# Side chains at the interface of a RecO minibinder

The target was the DNA replication and repair protein RecO from Mycoplasmatota.

Target sequence: MVSIERAVVLDIKEYEDNKFLVTFFSQRGAFSLYAQGLDKPYSKNRNNLIIGSIVELEYFRARFDTKVGKLKKASVAKLFDTTNVGNNLFFNKLKTVFQNIKIPNHLFTEYDRYFYEIGKHNNDYILTYFVAQLLVVLGYCNYFNKCRVCGSTRNFASFDIQYGGFICIKHDGIETDIDIPTLQCIWSSFHSFNSYMYQANNVINKFILNNYVKFLYTQGIYIEK

Starting binder sequence: MSWAQKRPLIQAALAALREEVGRGEDLSADEFRVLIKEQLGDYAPDMTDNDLDEAYFVWNLKD

The two are predicted to dock like this:
Amino acid sequence: MVSIERAVVLDIKEYEDNKFLVTFFSQRGAFSLYAQGLDKPYSKNRNNLIIGSIVELEYFRARFDTKVGKLKKASVAKLFDTTNVGNNLFFNKLKTVFQNIKIPNHLFTEYDRYFYEIGKHNNDYILTYFVAQLLVVLGYCNYFNKCRVCGSTRNFASFDIQYGGFICIKHDGIETDIDIPTLQCIWSSFHSFNSYMYQANNVINKFILNNYVKFLYTQGIYIEK
Amino acid sequence: MSWAQKRPLIQAALAALREEVGRGEDLSADEFRVLIKEQLGDYAPDMTDNDLDEAYFVWNLKD
Repeated sequence: MVSIERAVVLDIKEYEDNKFLVTFFSQRGAFSLYAQGLDKPYSKNRNNLIIGSIVELEYFRARFDTKVGKLKKASVAKLFDTTNVGNNLFFNKLKTVFQNIKIPNHLFTEYDRYFYEIGKHNNDYILTYFVAQLLVVLGYCNYFNKCRVCGSTRNFASFDIQYGGFICIKHDGIETDIDIPTLQCIWSSFHSFNSYMYQANNVINKFILNNYVKFLYTQGIYIEK
Repeated sequence: MSWAQKRPLIQAALAALREEVGRGEDLSADEFRVLIKEQLGDYAPDMTDNDLDEAYFVWNLKD
């Protein structure tokens, strides 16, 4: 039975002579397929399996969910610019986001939508955006319009991932207030790619990314930053 | 319309609405959307739901 699926190429590993395990990320999450012949000079699949690229896959599903399927054909839909070292470093970090997702998700659609924004001196901000999307997919952040403690819709003063959202000034305990530009960037990192890219700067982005990655690390989730 | 073009329009609409309504007034999300669209005028159709939700978030930030 042949399946067809649009996916991002995350990784290619040779595990035996001329036998490869290729890892992909799609709307259903991360998955792997067996492939053969990728080290041959004229392999059509070799030339199309470029890390970071979006591909159209034809593959044979395994009968059981615990088994790995077999790649039939890969065709490039969107070609990742591997000639830019900054892009390659960026994707090595981003793949750590995607590989944590084994469930249906919106992150693949977002990657496909904003694919051509990569490499515009904004890769660090794109990473933060996708880490924020990971927090949502995993269920850690869902209080964006109300104080987590009391339900108030006004006077937001801080953000706490452990509580899953924004906190008003009345319940901003002993934590230091977060300034308005940073609070707005936190909101946009969850909700609007274009707003985040416009509003963020290196200082705000570093603060936000470090906060998100530290939290994920306490949950046993490693993100390369 | 790009976000760079939207941001000053939204900021002007927020400022105008704060002047009209006053600072102490609670607005529901639905009330805010009606009022902010009035301030945006002919630019209101250019705004997405996320743009207006972000404007509402900014409306509700601490002073």

Every structure and binding outcome described here was predicted by computation, and none was measured.

## The binder's tail and helices

Under the first substitution, Lys62 to Phe in the binder's tail, predicted affinity hardly moved. Lysine had formed a salt bridge with the target's Asp177 and hydrogen bonds to the backbone of Phe156 and Ile178. Phenylalanine simply rested against Ile180, and a salt bridge from binder Asp26 to target Arg154 also disappeared. The contacts did not explain why these losses cost so little. The starting design remained the running best.

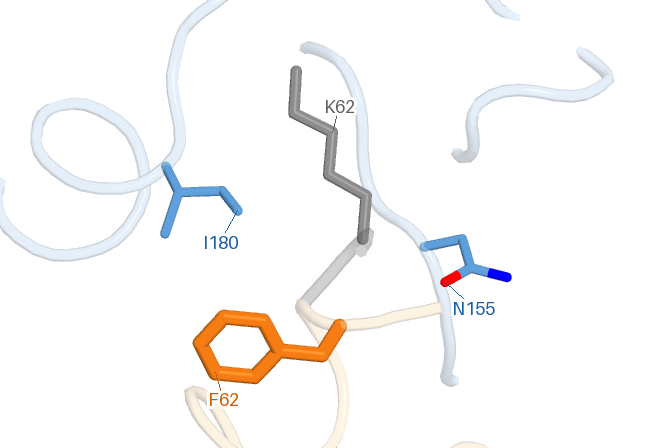
Lys62 to Phe near target Asn155 and Ile180, with the old binder laid onto the new pose, the old side chain gray, the new one orange and target residues blue. These views use one predicted model apiece and draw its polar contacts as dashes; the text follows the consensus of the predictions, so the two can differ.

Given Ala4 to Val in its first helix, the binder was expected to bind about as well as before. Alanine had touched the target's Tyr198, whereas valine found no lasting partner. Elsewhere, one polar contact formed and others broke. The substitution was not kept.

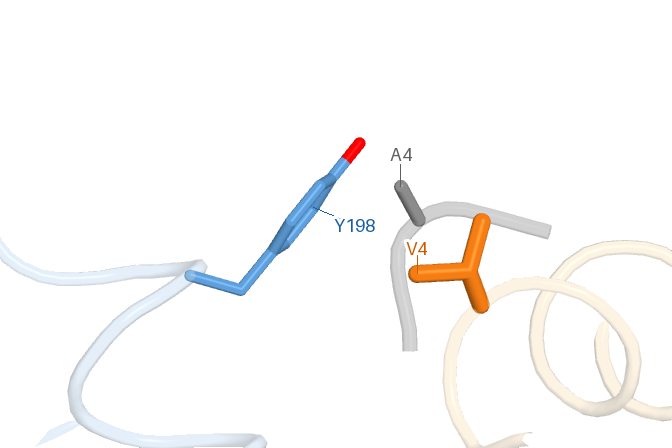
Ala4 to Val beside target Tyr198.

The next step paired Phe57 to Trp, in the third helix, with Lys62 to Tyr, and the predicted consequence for complex formation was a loss. Phe57 had nestled among the target's Phe156, Phe166, Leu183 and Trp187. Tryptophan may have been too bulky for that hydrophobic pocket, but the variant could not be placed reliably, and it was dropped.

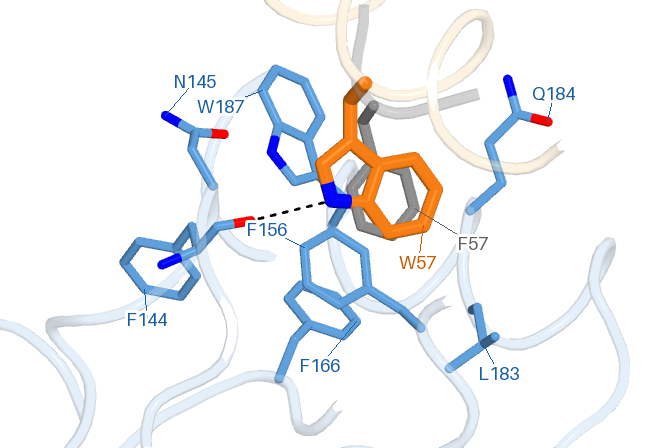
Phe57 to Trp among target Phe156, Phe166, Leu183 and Trp187.

## Around the target's Trp187, Tyr198 and Gln199

With Glu54 to Phe in the third helix, predicted affinity rose sharply. Glutamate had touched the target's Trp187 and hydrogen-bonded to Gln184, Ser195 and Gln199. Phenylalanine gave up those bonds and lay against Gln184, Trp187 and Gln199. Burying a charge is costly even when it makes hydrogen bonds, so a nonpolar ring probably covered this surface more favorably. This variant became the running best.

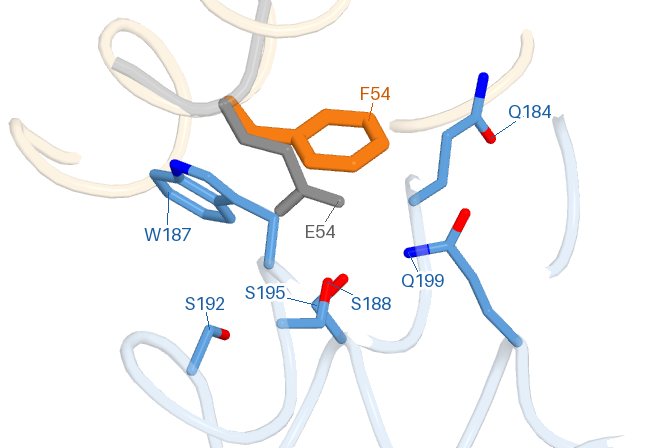
Glu54 to Phe with target Gln184, Trp187, Ser195 and Gln199.

Given Arg7 to Ser and Asp53 to Leu, the binder was predicted to bind much the same. Serine, in the first helix, lost arginine's hydrogen bonds to the target's Gln184 and Gln199 but still reached Tyr198. Leucine, in the third, leaned on Trp187 as aspartate had. Neither original charge seemed essential, and the running best was unchanged.

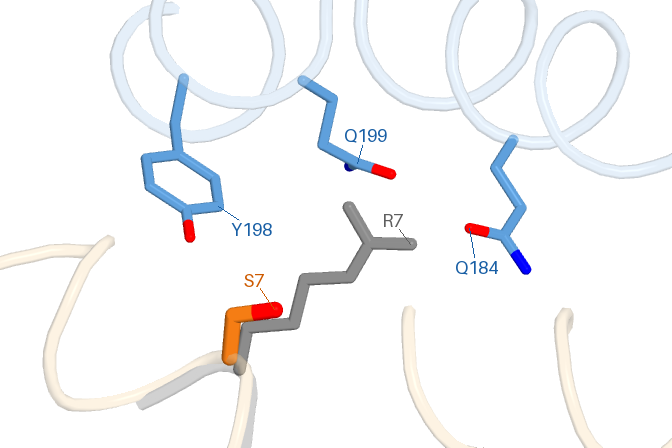
Arg7 to Ser near target Gln184, Tyr198 and Gln199.

For Trp3 to Asn with Arg7 to Phe, both in the first helix, the computed result was a gain in binding. Tryptophan had covered the target's Asn194, Ser195 and Tyr198; asparagine kept the Tyr198 contact and hydrogen-bonded to the backbone of Asn194. Phenylalanine traded arginine's hydrogen bonds for packing across Ser195, Tyr198 and Gln199. That resembled the exchange at binder position 54, although neither substitution could be credited alone. Both joined the running best.

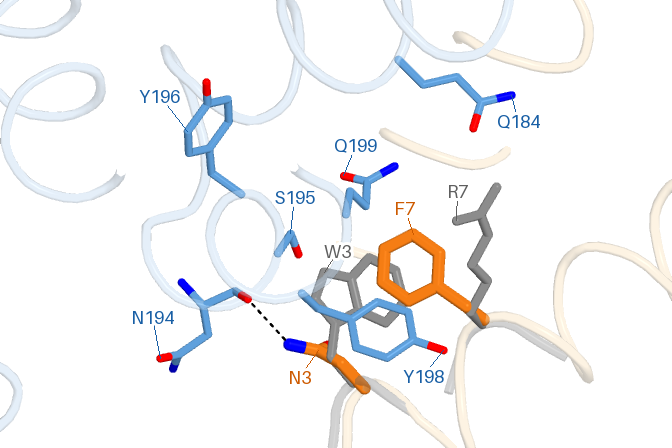
Trp3 to Asn and Arg7 to Phe with target Asn194, Ser195, Tyr198 and Gln199.

Under Asn3 to His and Phe7 to Gln, modelled affinity fell steeply. Histidine touched the target's Asn194, Ser195 and Tyr198, with a hydrogen bond to Ser195 replacing the one to Asn194. Glutamine retained only Tyr198 of the ring's partners. Losing that aromatic cover was a plausible cause, though histidine may have contributed. The pair was discarded.

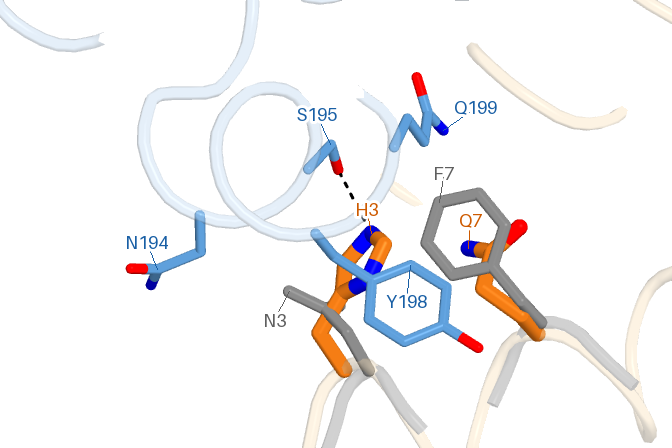
Asn3 to His and Phe7 to Gln with target Asn194, Ser195, Tyr198 and Gln199.

## The binder's third helix and loops

Given Asp26 to Asn and Phe54 to Ala, the binder was expected to bind far worse. Asp26, in a loop, had rested against the target's Arg154, while Phe54 had spanned Gln184, Trp187 and Gln199. No dependable arrangement emerged for the variant, but alanine's methyl group was unlikely to fill the space left by a ring. Neither substitution was retained.

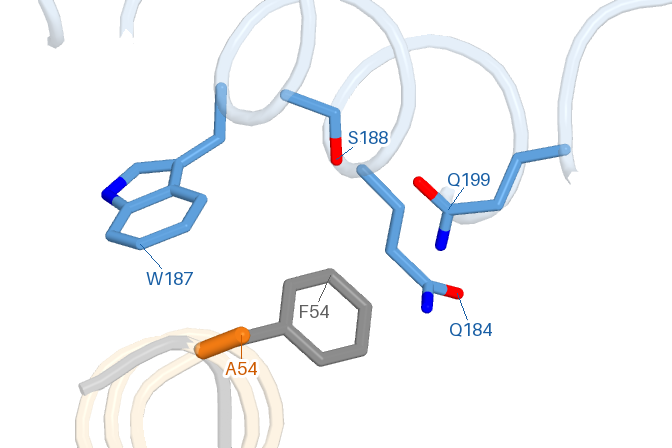
Phe54 to Ala with target Gln184, Trp187, Ser188 and Gln199.

Lys62 to Tyr, this time alone, made no real difference to predicted complex formation. Tyrosine lost the salt bridge to the target's Asp177, preserved the backbone hydrogen bond with Phe156 and reached Ile169. This tolerance pointed to Trp57 as the likelier problem in the earlier pairing, although the binder had since changed elsewhere. The running best kept lysine.

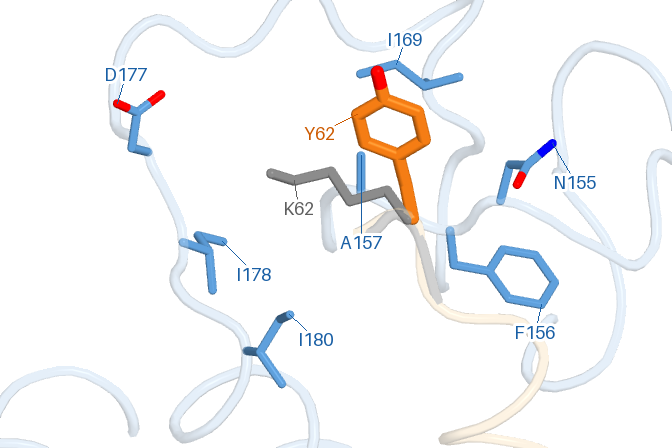
Lys62 to Tyr near target Asn155, Phe156, Ala157, Ile169 and Asp177.

With Phe54 to Leu and Phe57 to Gln, predicted affinity dropped a long way. The two rings, a helical turn apart, had both contacted the target's Trp187. The variant's position was too uncertain to read new contacts, but shrinking one side chain and making the other polar probably weakened the hydrophobic center of the interface. Both phenylalanines stayed.

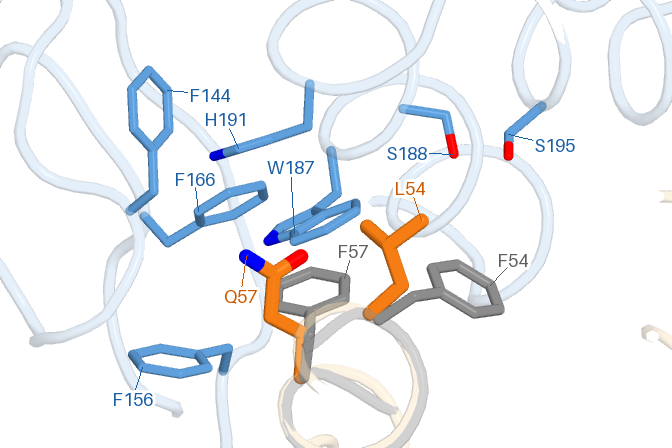
Phe54 to Leu and Phe57 to Gln, with the variant laid onto the earlier design's pose, near target Phe156, Phe166 and Trp187.

Given Asn50 to Tyr and Leu61 to Val, the binder was predicted to hold the target much more weakly. Asn50, in the third helix, had sat against the target's Trp187, whereas tyrosine only grazed Trp187 and His191. In the tail, leucine had reached the target's Phe156, Ile180 and Leu183, but the shorter valine met only Ile180. Either loss of packing could have mattered, and the pair was set aside.

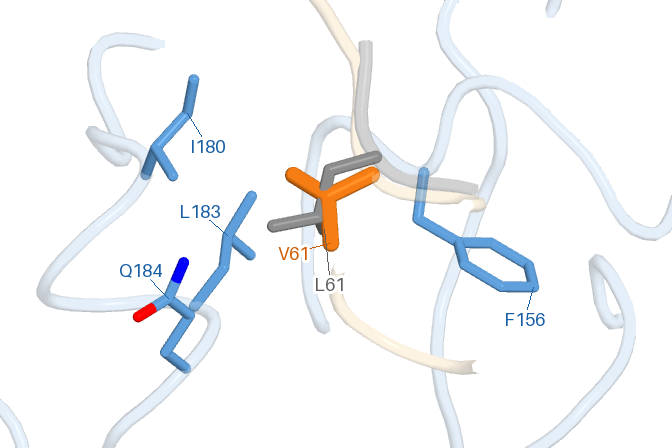
Leu61 to Val near target Phe156, Ile180 and Leu183.

For Asp26 to Trp with Phe54 to Asn, the modelled consequence was a large loss of binding. Tryptophan stayed against the target's Arg154 and added a hydrogen bond to Thr153. Asparagine kept only Trp187, which in turn lost contact with binder Asn50 and Asp53. This again suggested a need for the ring at position 54, though it was never removed on its own. The running best stood.

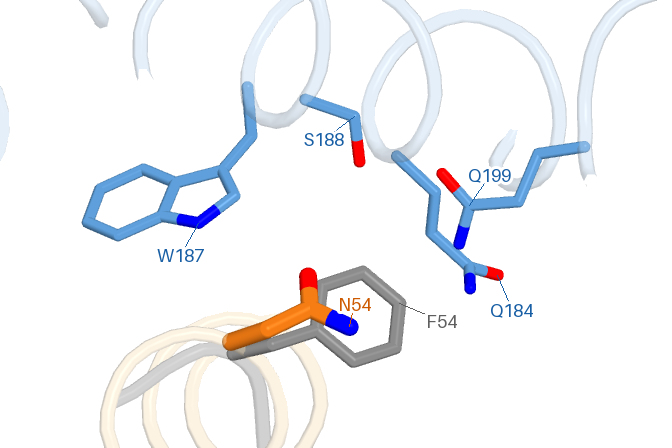
Phe54 to Asn with target Gln184, Trp187, Ser188 and Gln199.

## Across the binder's contact face

Under Phe7 to His and Leu61 to Met, computed affinity moved far downward. Phe7 had covered the target's Ser195, Tyr198 and Gln199, and Leu61 the patch around Ile180. Histidine is more polar than phenylalanine and methionine more flexible than leucine, but without a trustworthy model of the complex the cause remained open. Neither was carried forward.

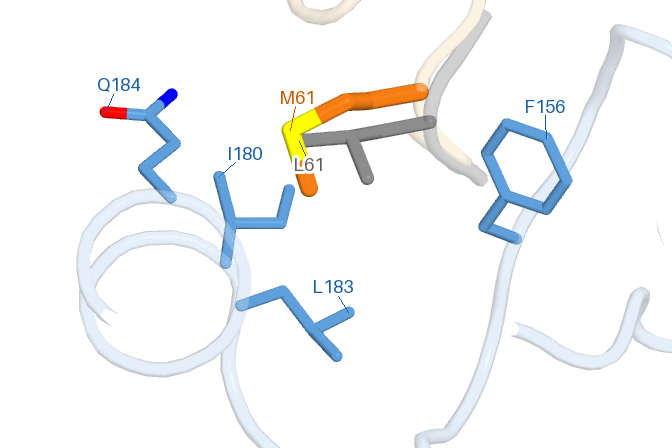
Leu61 to Met near target Phe156, Ile180 and Leu183.

Given Ala4 to Leu and Asp53 to Tyr, the binder was expected to bind much worse. Leucine still touched the target's Tyr198 and tyrosine still touched Trp187, while binder Asn50 switched from Trp187 to a hydrogen bond with the backbone of His191. Crowding by the larger side chains was possible, but the contacts offered no clear explanation. The running best did not change.

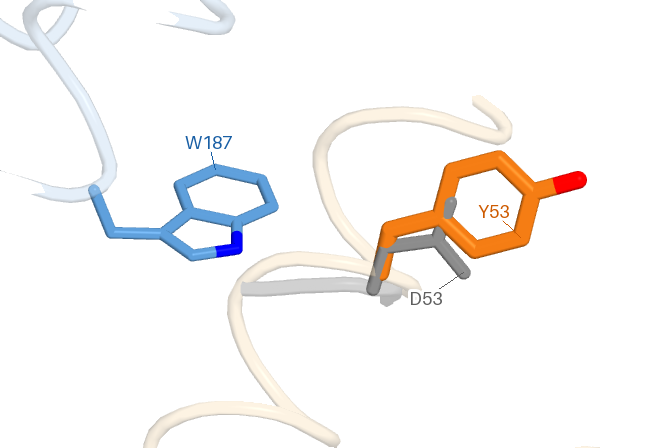
Asp53 to Tyr beside target Trp187.

The step combining Asn3 to Ile with Glu25 to Lys brought a predicted gain in complex formation. Isoleucine gave up the hydrogen bond to the target's Asn194 backbone and packed along Asn194, Ser195 and Tyr198. In the binder's loop, Glu25 had lacked a steady partner, and lysine only brushed the target's Arg154. Binder Asn50 again moved to target His191. Isoleucine's broader contact made it the likelier contributor, but an effect of the charge reversal could not be excluded. Both entered the running best.

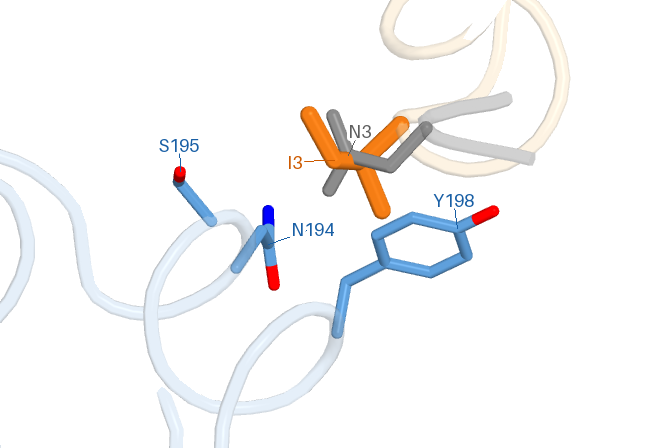
Asn3 to Ile with target Asn194, Ser195 and Tyr198.

With Asn50 to Glu and Phe57 to Tyr, predicted affinity declined. Glutamate hydrogen-bonded to the target's Ser192 in place of His191. Tyrosine kept phenylalanine's pocket contacts and added a hydrogen bond to the backbone of Leu183. Stripping water from a hydroxyl or a carboxylate may have cost more than the new bonds returned. The pair was not adopted.

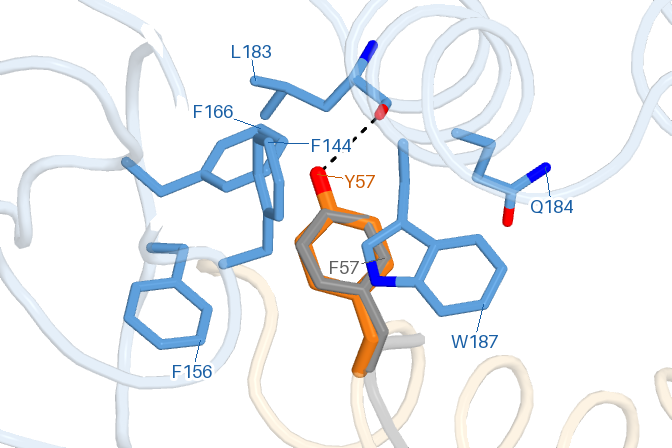
Phe57 to Tyr among target Phe156, Phe166, Leu183 and Trp187.

## The whole interface

The best design overall carried Trp3 to Ile, Arg7 to Phe, Glu25 to Lys and Glu54 to Phe. It was predicted to bind far better than the start, with a confidently modelled interface.

Final binder sequence: MSIAQKFPLIQAALAALREEVGRGKDLSADEFRVLIKEQLGDYAPDMTDNDLDFAYFVWNLKD

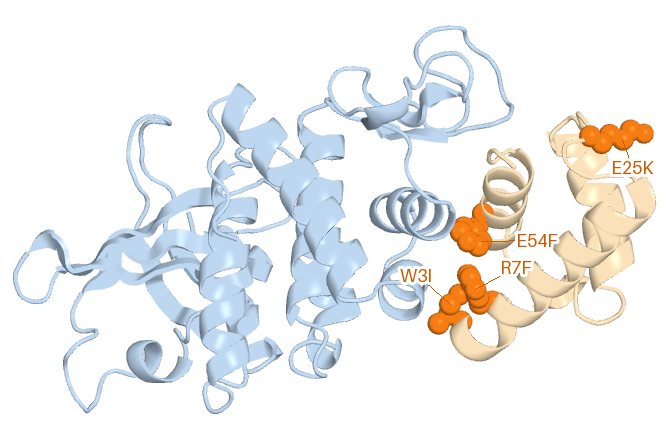
The final complex, with the target pale blue, the binder pale orange and side chains that differ from the start as orange spheres.

The predictions favored a hydrophobic center on the binder: Phe54 across the target's Gln184, Trp187 and Gln199, Phe57 in the pocket of Phe156, Phe166, Leu183 and Trp187, and Leu61 against Ile180 and Leu183. Of these, only Phe54 was supported by a substitution made alone. Near the target's Tyr198, they favored isoleucine at binder position 3 and phenylalanine at 7. The binder's Asn60 and Lys62 paired with the target's backbone around Phe156, although position 62 also tolerated aromatic side chains.

Judging from paired substitutions, the predictions argued against smaller or more polar replacements for the binder's rings at 7, 54 and 57, tryptophan at 57, valine or methionine at 61, and added bulk at 4 and 53 together. On this face of RecO, they generally favored well-fitted nonpolar packing over extra side-chain hydrogen bonds.